Substitutions in an antibody Fv against an HPF/RaiA family protein

The target is an HPF/RaiA family ribosome-associated protein from Oceanospirillaceae, possibly a single domain of it: MQIEIQSRNITLTKELRSLLKKRVEFAFNRFHHRIQKVRVRLDDINGPKGGIDKDCQFYLTLPDQPDVVVRSQASEIEAAISKTASRSASALSRKLSKRHYKRDLHRSQTLEA

The starting Fv, with heavy chain (HC) and light chain (LC) each numbered sequentially, is: VH: EVQLQQSGPGLVKPSQTLSLTCAISGDSISSEDVEWNWIRQSPSRGLEWLGRTSLSDGPFNDYAVSVKSRITINPDTSKNQFSLQLNSVTPEDTAVYYCARKGNVATGSVPPLSFDVWGQGTMVTVSS VL: QAVVTQPASVSGSPGQSITISCTGTSSDPKGFIIFSWYQQHPGKAPKLIIYEAKRRPSGISYRFSGSKSGNTASLTISGLQAEDEANYYCSSDVFRPSFGGGTKVTVL

Predicted starting complex, target first:
Amino acid sequence: MQIEIQSRNITLTKELRSLLKKRVEFAFNRFHHRIQKVRVRLDDINGPKGGIDKDCQFYLTLPDQPDVVVRSQASEIEAAISKTASRSASALSRKLSKRHYKRDLHRSQTLEA
Amino acid sequence: EVQLQQSGPGLVKPSQTLSLTCAISGDSISSEDVEWNWIRQSPSRGLEWLGRTSLSDGPFNDYAVSVKSRITINPDTSKNQFSLQLNSVTPEDTAVYYCARKGNVATGSVPPLSFDVWGQGTMVTVSS
Amino acid sequence: QAVVTQPASVSGSPGQSITISCTGTSSDPKGFIIFSWYQQHPGKAPKLIIYEAKRRPSGISYRFSGSKSGNTASLTISGLQAEDEANYYCSSDVFRPSFGGGTKVTVL
């Protein structure tokens, strides 16, 4: 699973890259071969002034399905990353369940012919 | 059906504040998977994104660099609407102003990272 | 901050296919730009016709199709009709949305 990171107004320290990699792996480990690439965008709207100003976006590329895009904000970049990873995993789980259901329905209709 | 209805004056004097409102029906200003945006259009500048507000993760605003010093976008949860205030306007701010919804999540009912619902537009002329 | 460039005008005869290109002109990584297309008739608000470079929202004719290669997106209108005469805008989404200058489609 490849991870690409793009940032603006946030320094990508070794610590932050390690955190991001760890959260992505934890969130998506159970989907092993279902994700081709994870692209992450990080932005700090206000810099040191604070507030809810950390923006995180995950873009998940899937080999045979529409991509998953999730965006979240928080006052801390670590929280924005964790929230986005969790929401992305939930969105991906729902998408894969829908594909399974639709495929089974189609097969059932074909066999009844 | 989601609809965005704009209101506000079409004529503003130079140096004053442009104020517009966008009322939301069929969706909530507090929806988790969307952002609420202002965009303007003029012959000289084309379509220009001005800024966004979102309440899904607490109050969040983001503004285009070109207007950041003069713009405020305020959500109003009690009225299910959001506003645009642009201070110290000049004739260069003459444009049609649109509000628009933008999706943040691909698996929702909203197309992601695109403006799927637009207000009708408000022509604002900045002139004496 | 992806700046996008599109042609000023394209024309075609009824029943023909036309293609409008949209190219990213900044340092954005290839394949990471999220493209969308909007149709705007005179006096009307823009209308989303293509998102994620190639997907149609509900209610958009199959005559509209989109594709992407690297940092270039393409909108194709097949079976050109008089009602397709409008301005077409591409948009990119990197950190903040950016719009192209628009392409006027003329049906001859």

All structures and effects here are computed predictions, and none has been confirmed by experiment.

The first mutant combines HC F60→M with LC G31→F, F95→Y and R96→E, and is predicted to weaken binding greatly relative to the starting design, our initial reference. In that reference, HC F60 rests against target I45, I52 and Q73, the LC G31 backbone hydrogen-bonds to target R39, and LC F95 lies across target Q6, S7, R8, R41 and D43. LC R96→E could relieve repulsion from target R8, but the mutant cannot be placed reliably, and no single substitution can be blamed.

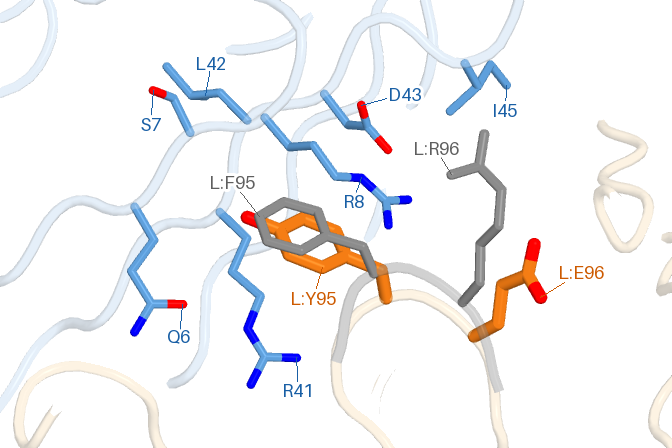
LC F95→Y and R96→E near target Q6, R8, R41 and D43, with old side chains gray, new ones orange and target residues blue. Dashes in these pictures mark polar contacts in a single prediction; some don't hold up in repeat predictions, and the text doesn't count them.

LC E52→K, in CDR-L2, is predicted to be highly damaging. The glutamate sits near target D67, so a lysine might be expected to turn repulsion into attraction. Instead, the complex loses any well-defined arrangement, a result the contacts do not explain.

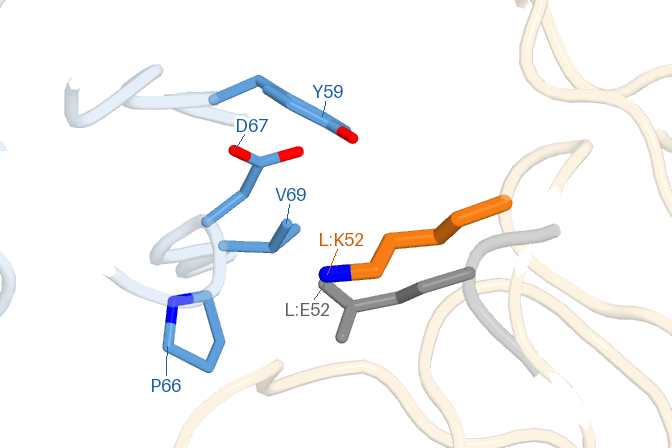
LC E52→K beside target Y59, P66, D67 and V69.

With HC E35→F, in CDR-H1, predicted binding is reduced. The glutamate forms a salt bridge with target R71, whereas the phenylalanine leans on target Q73. The bridge from HC R52 to target D55 also disappears. Although some like-charge pairings go too, the new packing probably cannot repay the lost ion pairs.

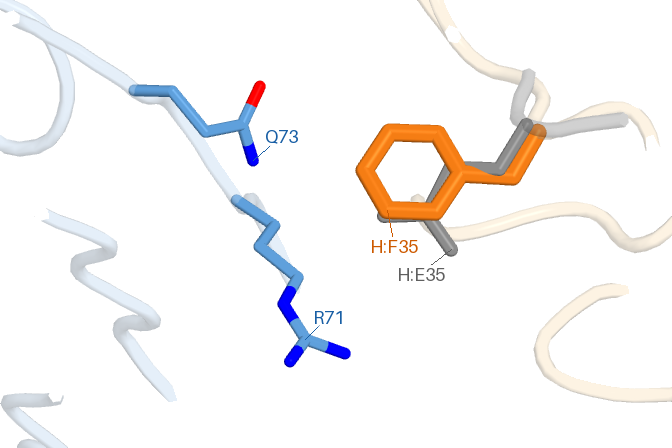
HC E35→F with target R71 and Q73.

HC N61→T leaves predicted binding essentially unchanged. Both side chains only graze target I45, so this CDR-H2 position seems to have little at stake. The reference is retained.

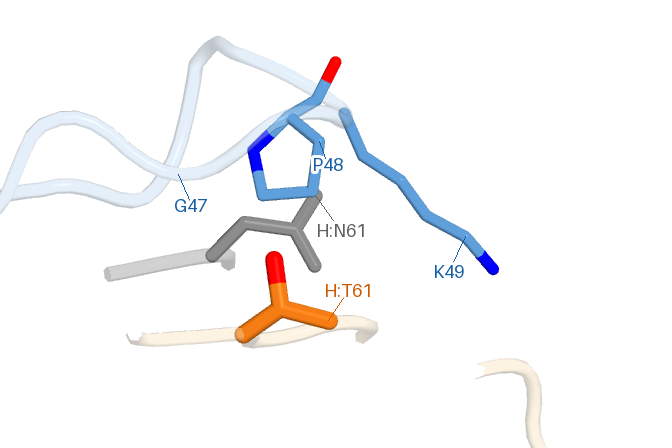
HC N61→T near target G47, P48 and K49.

LC R55→E is predicted to be tolerated, with no gain to carry forward. The CDR-L2 arginine lies against target P66, and the glutamate just brushes it. Proline offers no charge to pair with, which may be why the reversal matters little.

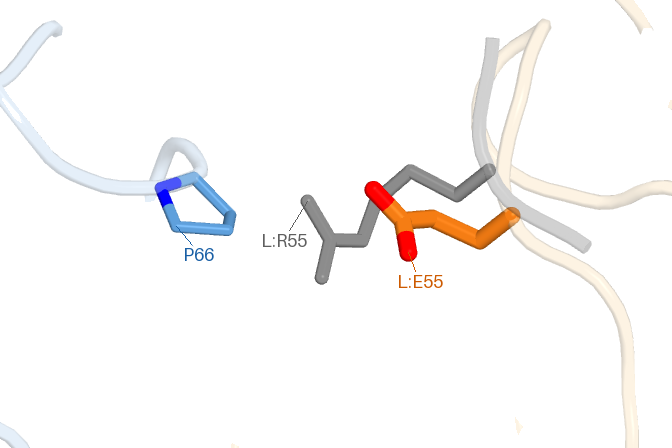
LC R55→E next to target P66.

The mutant LC D93→N, in CDR-L3, is far inferior by the score. The aspartate's contact is a backbone hydrogen bond with target R41, which asparagine could in principle keep, yet no dependable pose emerges. Since the two residues are nearly the same shape, the negative charge may matter on this arginine-rich face.

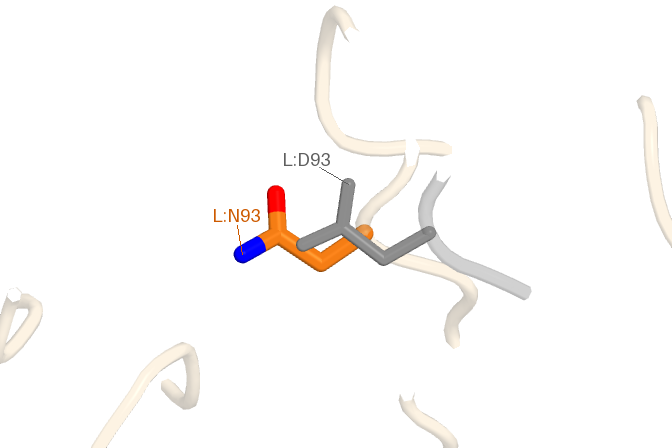
LC D93→N, with no target residue close enough to be drawn.

Together, HC D57→E and L113→S and LC G31→A and F95→I underperform severely in silico. HC D57 forms salt bridges with target K83 and R87, and HC L113 covers target V69. A longer acid could misalign those bridges, and serine offers little nonpolar surface, while the LC substitutions alter contacts around target R39 and R41. The mutant's placement is too uncertain to separate these possibilities.

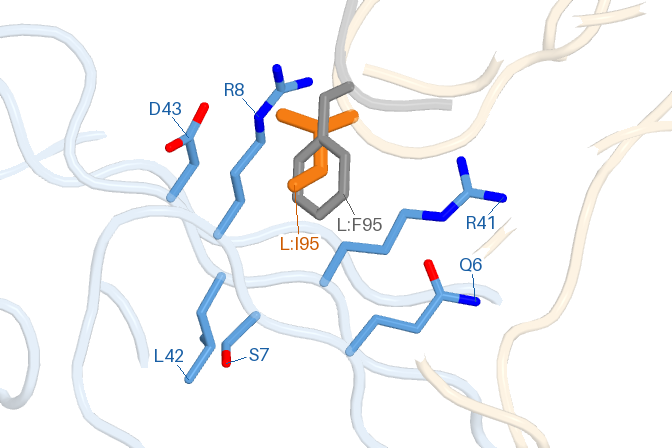
LC F95→I among target Q6, S7, R8, R41 and D43.

LC D93→Q is predicted to weaken binding sharply. No trustworthy pose remains in which to find the hydrogen bond with target R41. Amides of both lengths now give the same result, consistent with a need for the aspartate's charge.

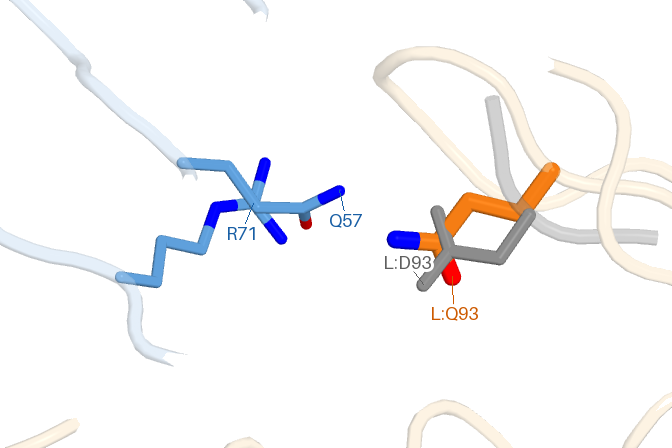
LC D93→Q with target Q57 and R71.

For HC F60→Y, N104→V and A106→V plus LC R96→K, predicted binding is greatly reduced. In CDR-H3, N104 contacts target R71, and A106 pairs backbone to backbone with target V69. Branched valines might crowd this close approach. However, the binding mode is unresolved, and the added hydroxyl by target I45 and I52 or the lysine near target R8 could also contribute.

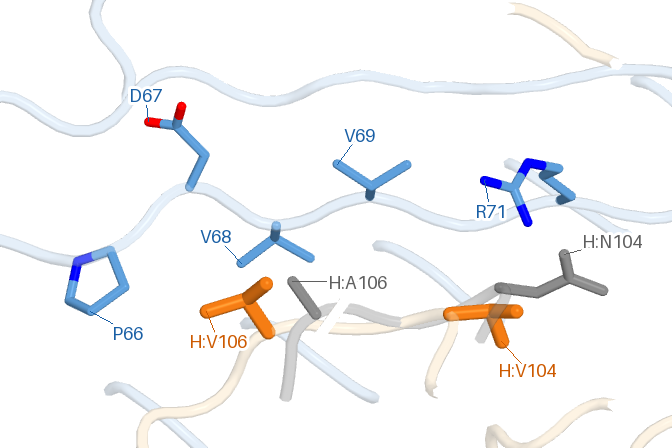
HC A106→V and N104→V along target V68, V69 and R71.

LC V94→N, in CDR-L3, is predicted to be advantageous and becomes the reference. Valine packs against target R41 and makes a backbone hydrogen bond with it, while asparagine only skims target Q6, R8 and R41. Its neighbor LC D93 gains a salt bridge with target R41, although HC K68 loses its hydrogen bond to the target I45 backbone. The benefit may therefore be indirect, arising from the new ion pair.

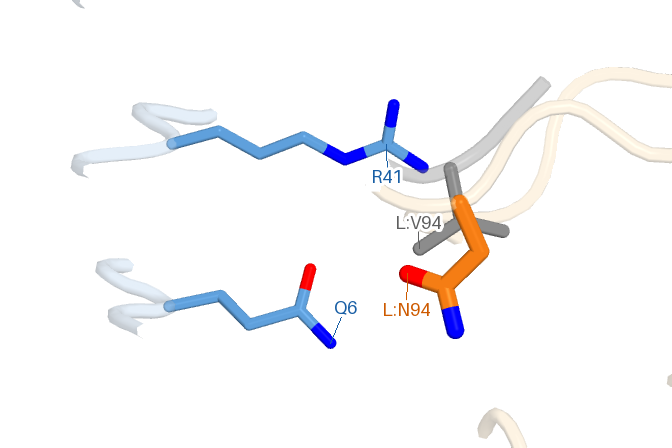
LC V94→N beside target Q6 and R41.

On this background, LC D93→W is predicted to be very damaging. Tryptophan cannot reproduce the salt bridge with target R41, and the model finds no convincing fit. Bulk may add to the problem, but loss of charge is common to every replacement here.

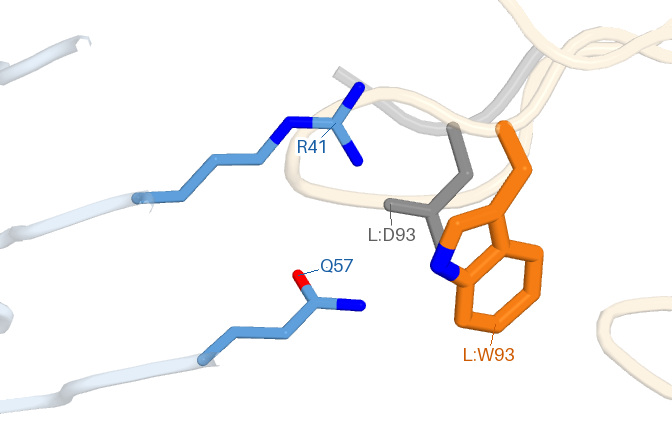
LC D93→W with target R41 and Q57.

Combining HC D57→N with LC K30→H, F32→H and F95→Y gives a mutant that is far inferior by the score. It removes the charges pairing HC D57 with target K83 and R87, and LC K30 with target E4. It also puts a smaller, more polar ring in place of LC F32, which spreads over target E4 to Q6 and R39 to R41. With the orientation left uncertain, the individual costs are unknown.

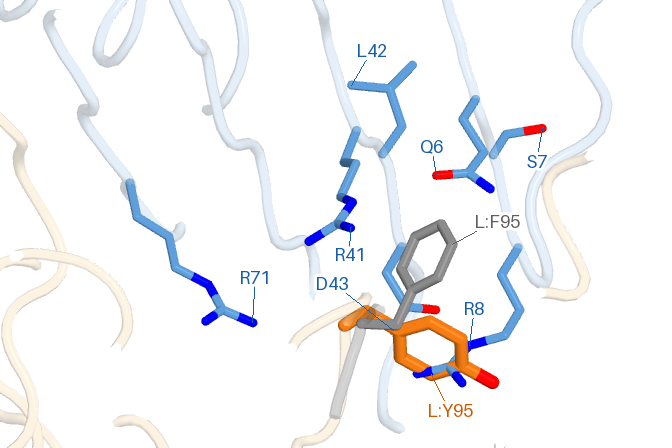
LC F95→Y near target Q6, R8, R41 and R71, with the mutant laid onto the reference pose.

Alone, LC F95→Y strongly underperforms in silico. Phenylalanine fits among target Q6, S7, R8, R41 and D43 and makes a backbone hydrogen bond with target R71, whereas the tyrosine mutant has no credible pose. The site may lack room or a partner for the hydroxyl. This substitution could by itself account for the losses in both earlier combinations containing it.

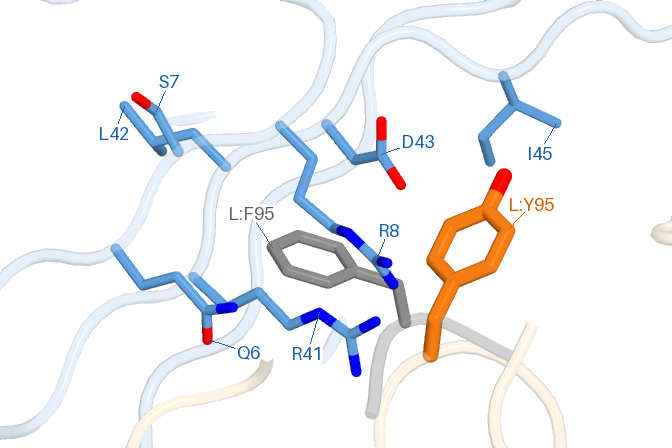
LC F95→Y against target Q6, R8, R41, D43 and I45.

HC D57→N, F60→V and L113→I with LC K30→Y are predicted to strengthen binding, and all are carried into the reference. The pose shifts. HC N57 gives up the salt bridges but stays against target K83 and R87, with a backbone hydrogen bond to the former. HC V60 keeps target I52 and Q73 while releasing I45, and HC I113 holds target V69, exchanging Q57 and Y59 for R71. LC Y30 trades the bridge to target E4 for packing on E4 and Q6 and a backbone hydrogen bond with R39.

Elsewhere, HC D62 and K68 gain hydrogen bonds to target Q73 and N46, respectively, and HC R52 loses its bridge to target D55. A better overall fit may outweigh the lost ion pairs, but the credit belongs to the set.

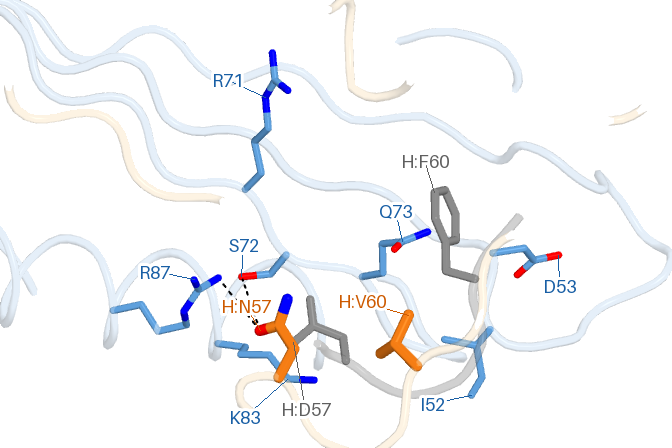
HC D57→N and F60→V near target I52, Q73, K83 and R87.

Predicted binding is reduced by HC T107→N and V117→E together with LC Y30→E and R55→Y. As the pose moves again, HC N107 keeps contact with target V68 and K95 and adds a hydrogen bond to the target A91 backbone, while LC D28 gains a bridge to target R41. HC position 117 has no lasting target contact either way, and LC Y55 scarcely reaches target P66. LC E30 places an acid beside target E4, making repulsion a plausible but untested cause.

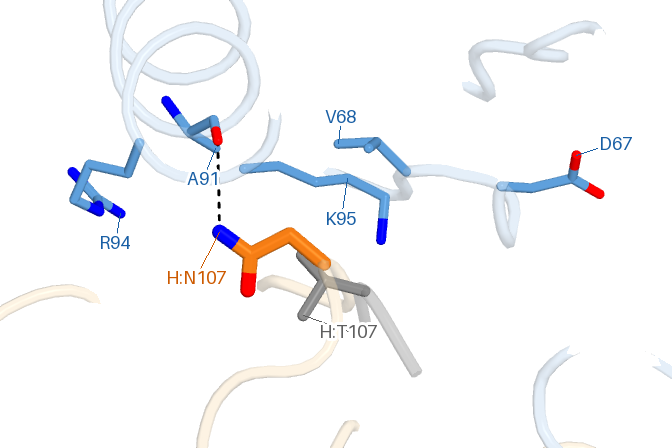
HC T107→N near target V68, A91, R94 and K95.

LC N94→V, restoring the original residue, is superior by the score and becomes the reference. Asparagine's hydrogen bond to target R41 gives way to packing on that arginine and backbone hydrogen bonds with target Q57 and R71. LC F95 gains contact with target I45, although HC D62 loses its hydrogen bond to target Q73 and LC R96 its bridge to target D55. Since the opposite exchange was favored earlier, the preference here probably depends on the surrounding pose.

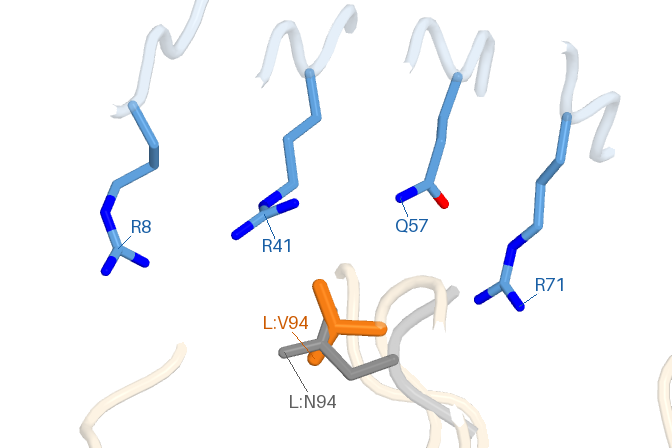
LC N94→V among target R8, R41, Q57 and R71.

With LC F95→L, predicted binding is about unchanged, and the reference stands. Phenylalanine now lies against target I45, D55, Q57, R71 and Q73, of which leucine keeps I45 and D55. A nonpolar side chain seems sufficient in this setting, which differs from the one where tyrosine was tested.

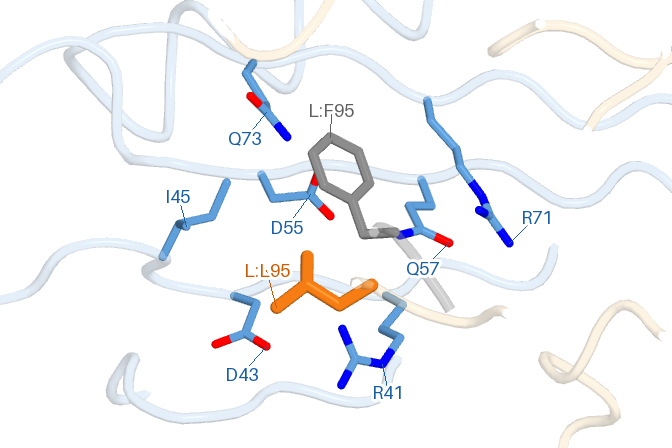
LC F95→L with target I45, D55, Q57, R71 and Q73.

The best design carries HC D57→N, F60→V and L113→I and LC K30→Y. It far outperforms the start in silico, and its interface is modelled with confidence.

Its sequence is: VH: EVQLQQSGPGLVKPSQTLSLTCAISGDSISSEDVEWNWIRQSPSRGLEWLGRTSLSNGPVNDYAVSVKSRITINPDTSKNQFSLQLNSVTPEDTAVYYCARKGNVATGSVPPISFDVWGQGTMVTVSS VL: QAVVTQPASVSGSPGQSITISCTGTSSDPYGFIIFSWYQQHPGKAPKLIIYEAKRRPSGISYRFSGSKSGNTASLTISGLQAEDEANYYCSSDVFRPSFGGGTKVTVL

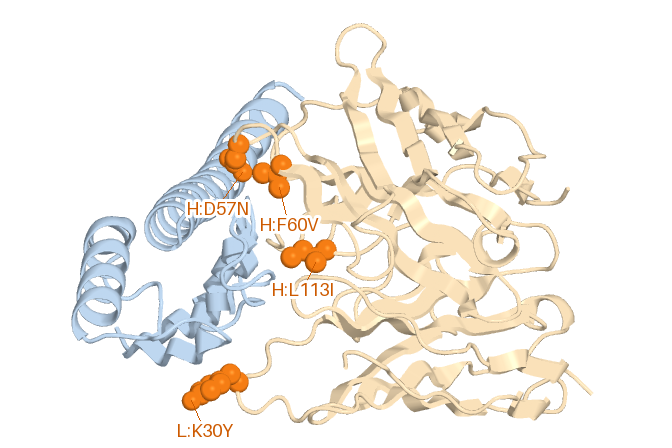
The final complex, with the target pale blue, the binder pale orange and side chains that differ from the start as orange spheres.

Overall, the predictions favor a binder that covers the target's strands and meets its arginines with well-placed acids. The clearest preference is aspartate at LC 93, which finally pairs with target R71. Around it, they favor a nonpolar phenylalanine or leucine at LC 95 against target I45 and D55 and, in the final pose, valine at LC 94 against target R41. Aromatic LC Y30 and F32 cover the patch around target Q6 and R39, and aliphatic HC V60 and I113 meet target I52 and V69, respectively. HC N104 and A106 pair with the target backbone at R71 and V69, while HC D33 and polar N57 engage the basic helix around target R87. Those CDR-L1 and HC roles rest on contacts or grouped substitutions, so they are less certain.

The predictions disfavor removing the acid at LC 93, tyrosine at LC 95, lysine at LC 52, phenylalanine at HC 35 and, more tentatively, an acid facing target E4. HC 61 and LC 55 appear permissive. Each preference is best rechecked whenever the pose moves.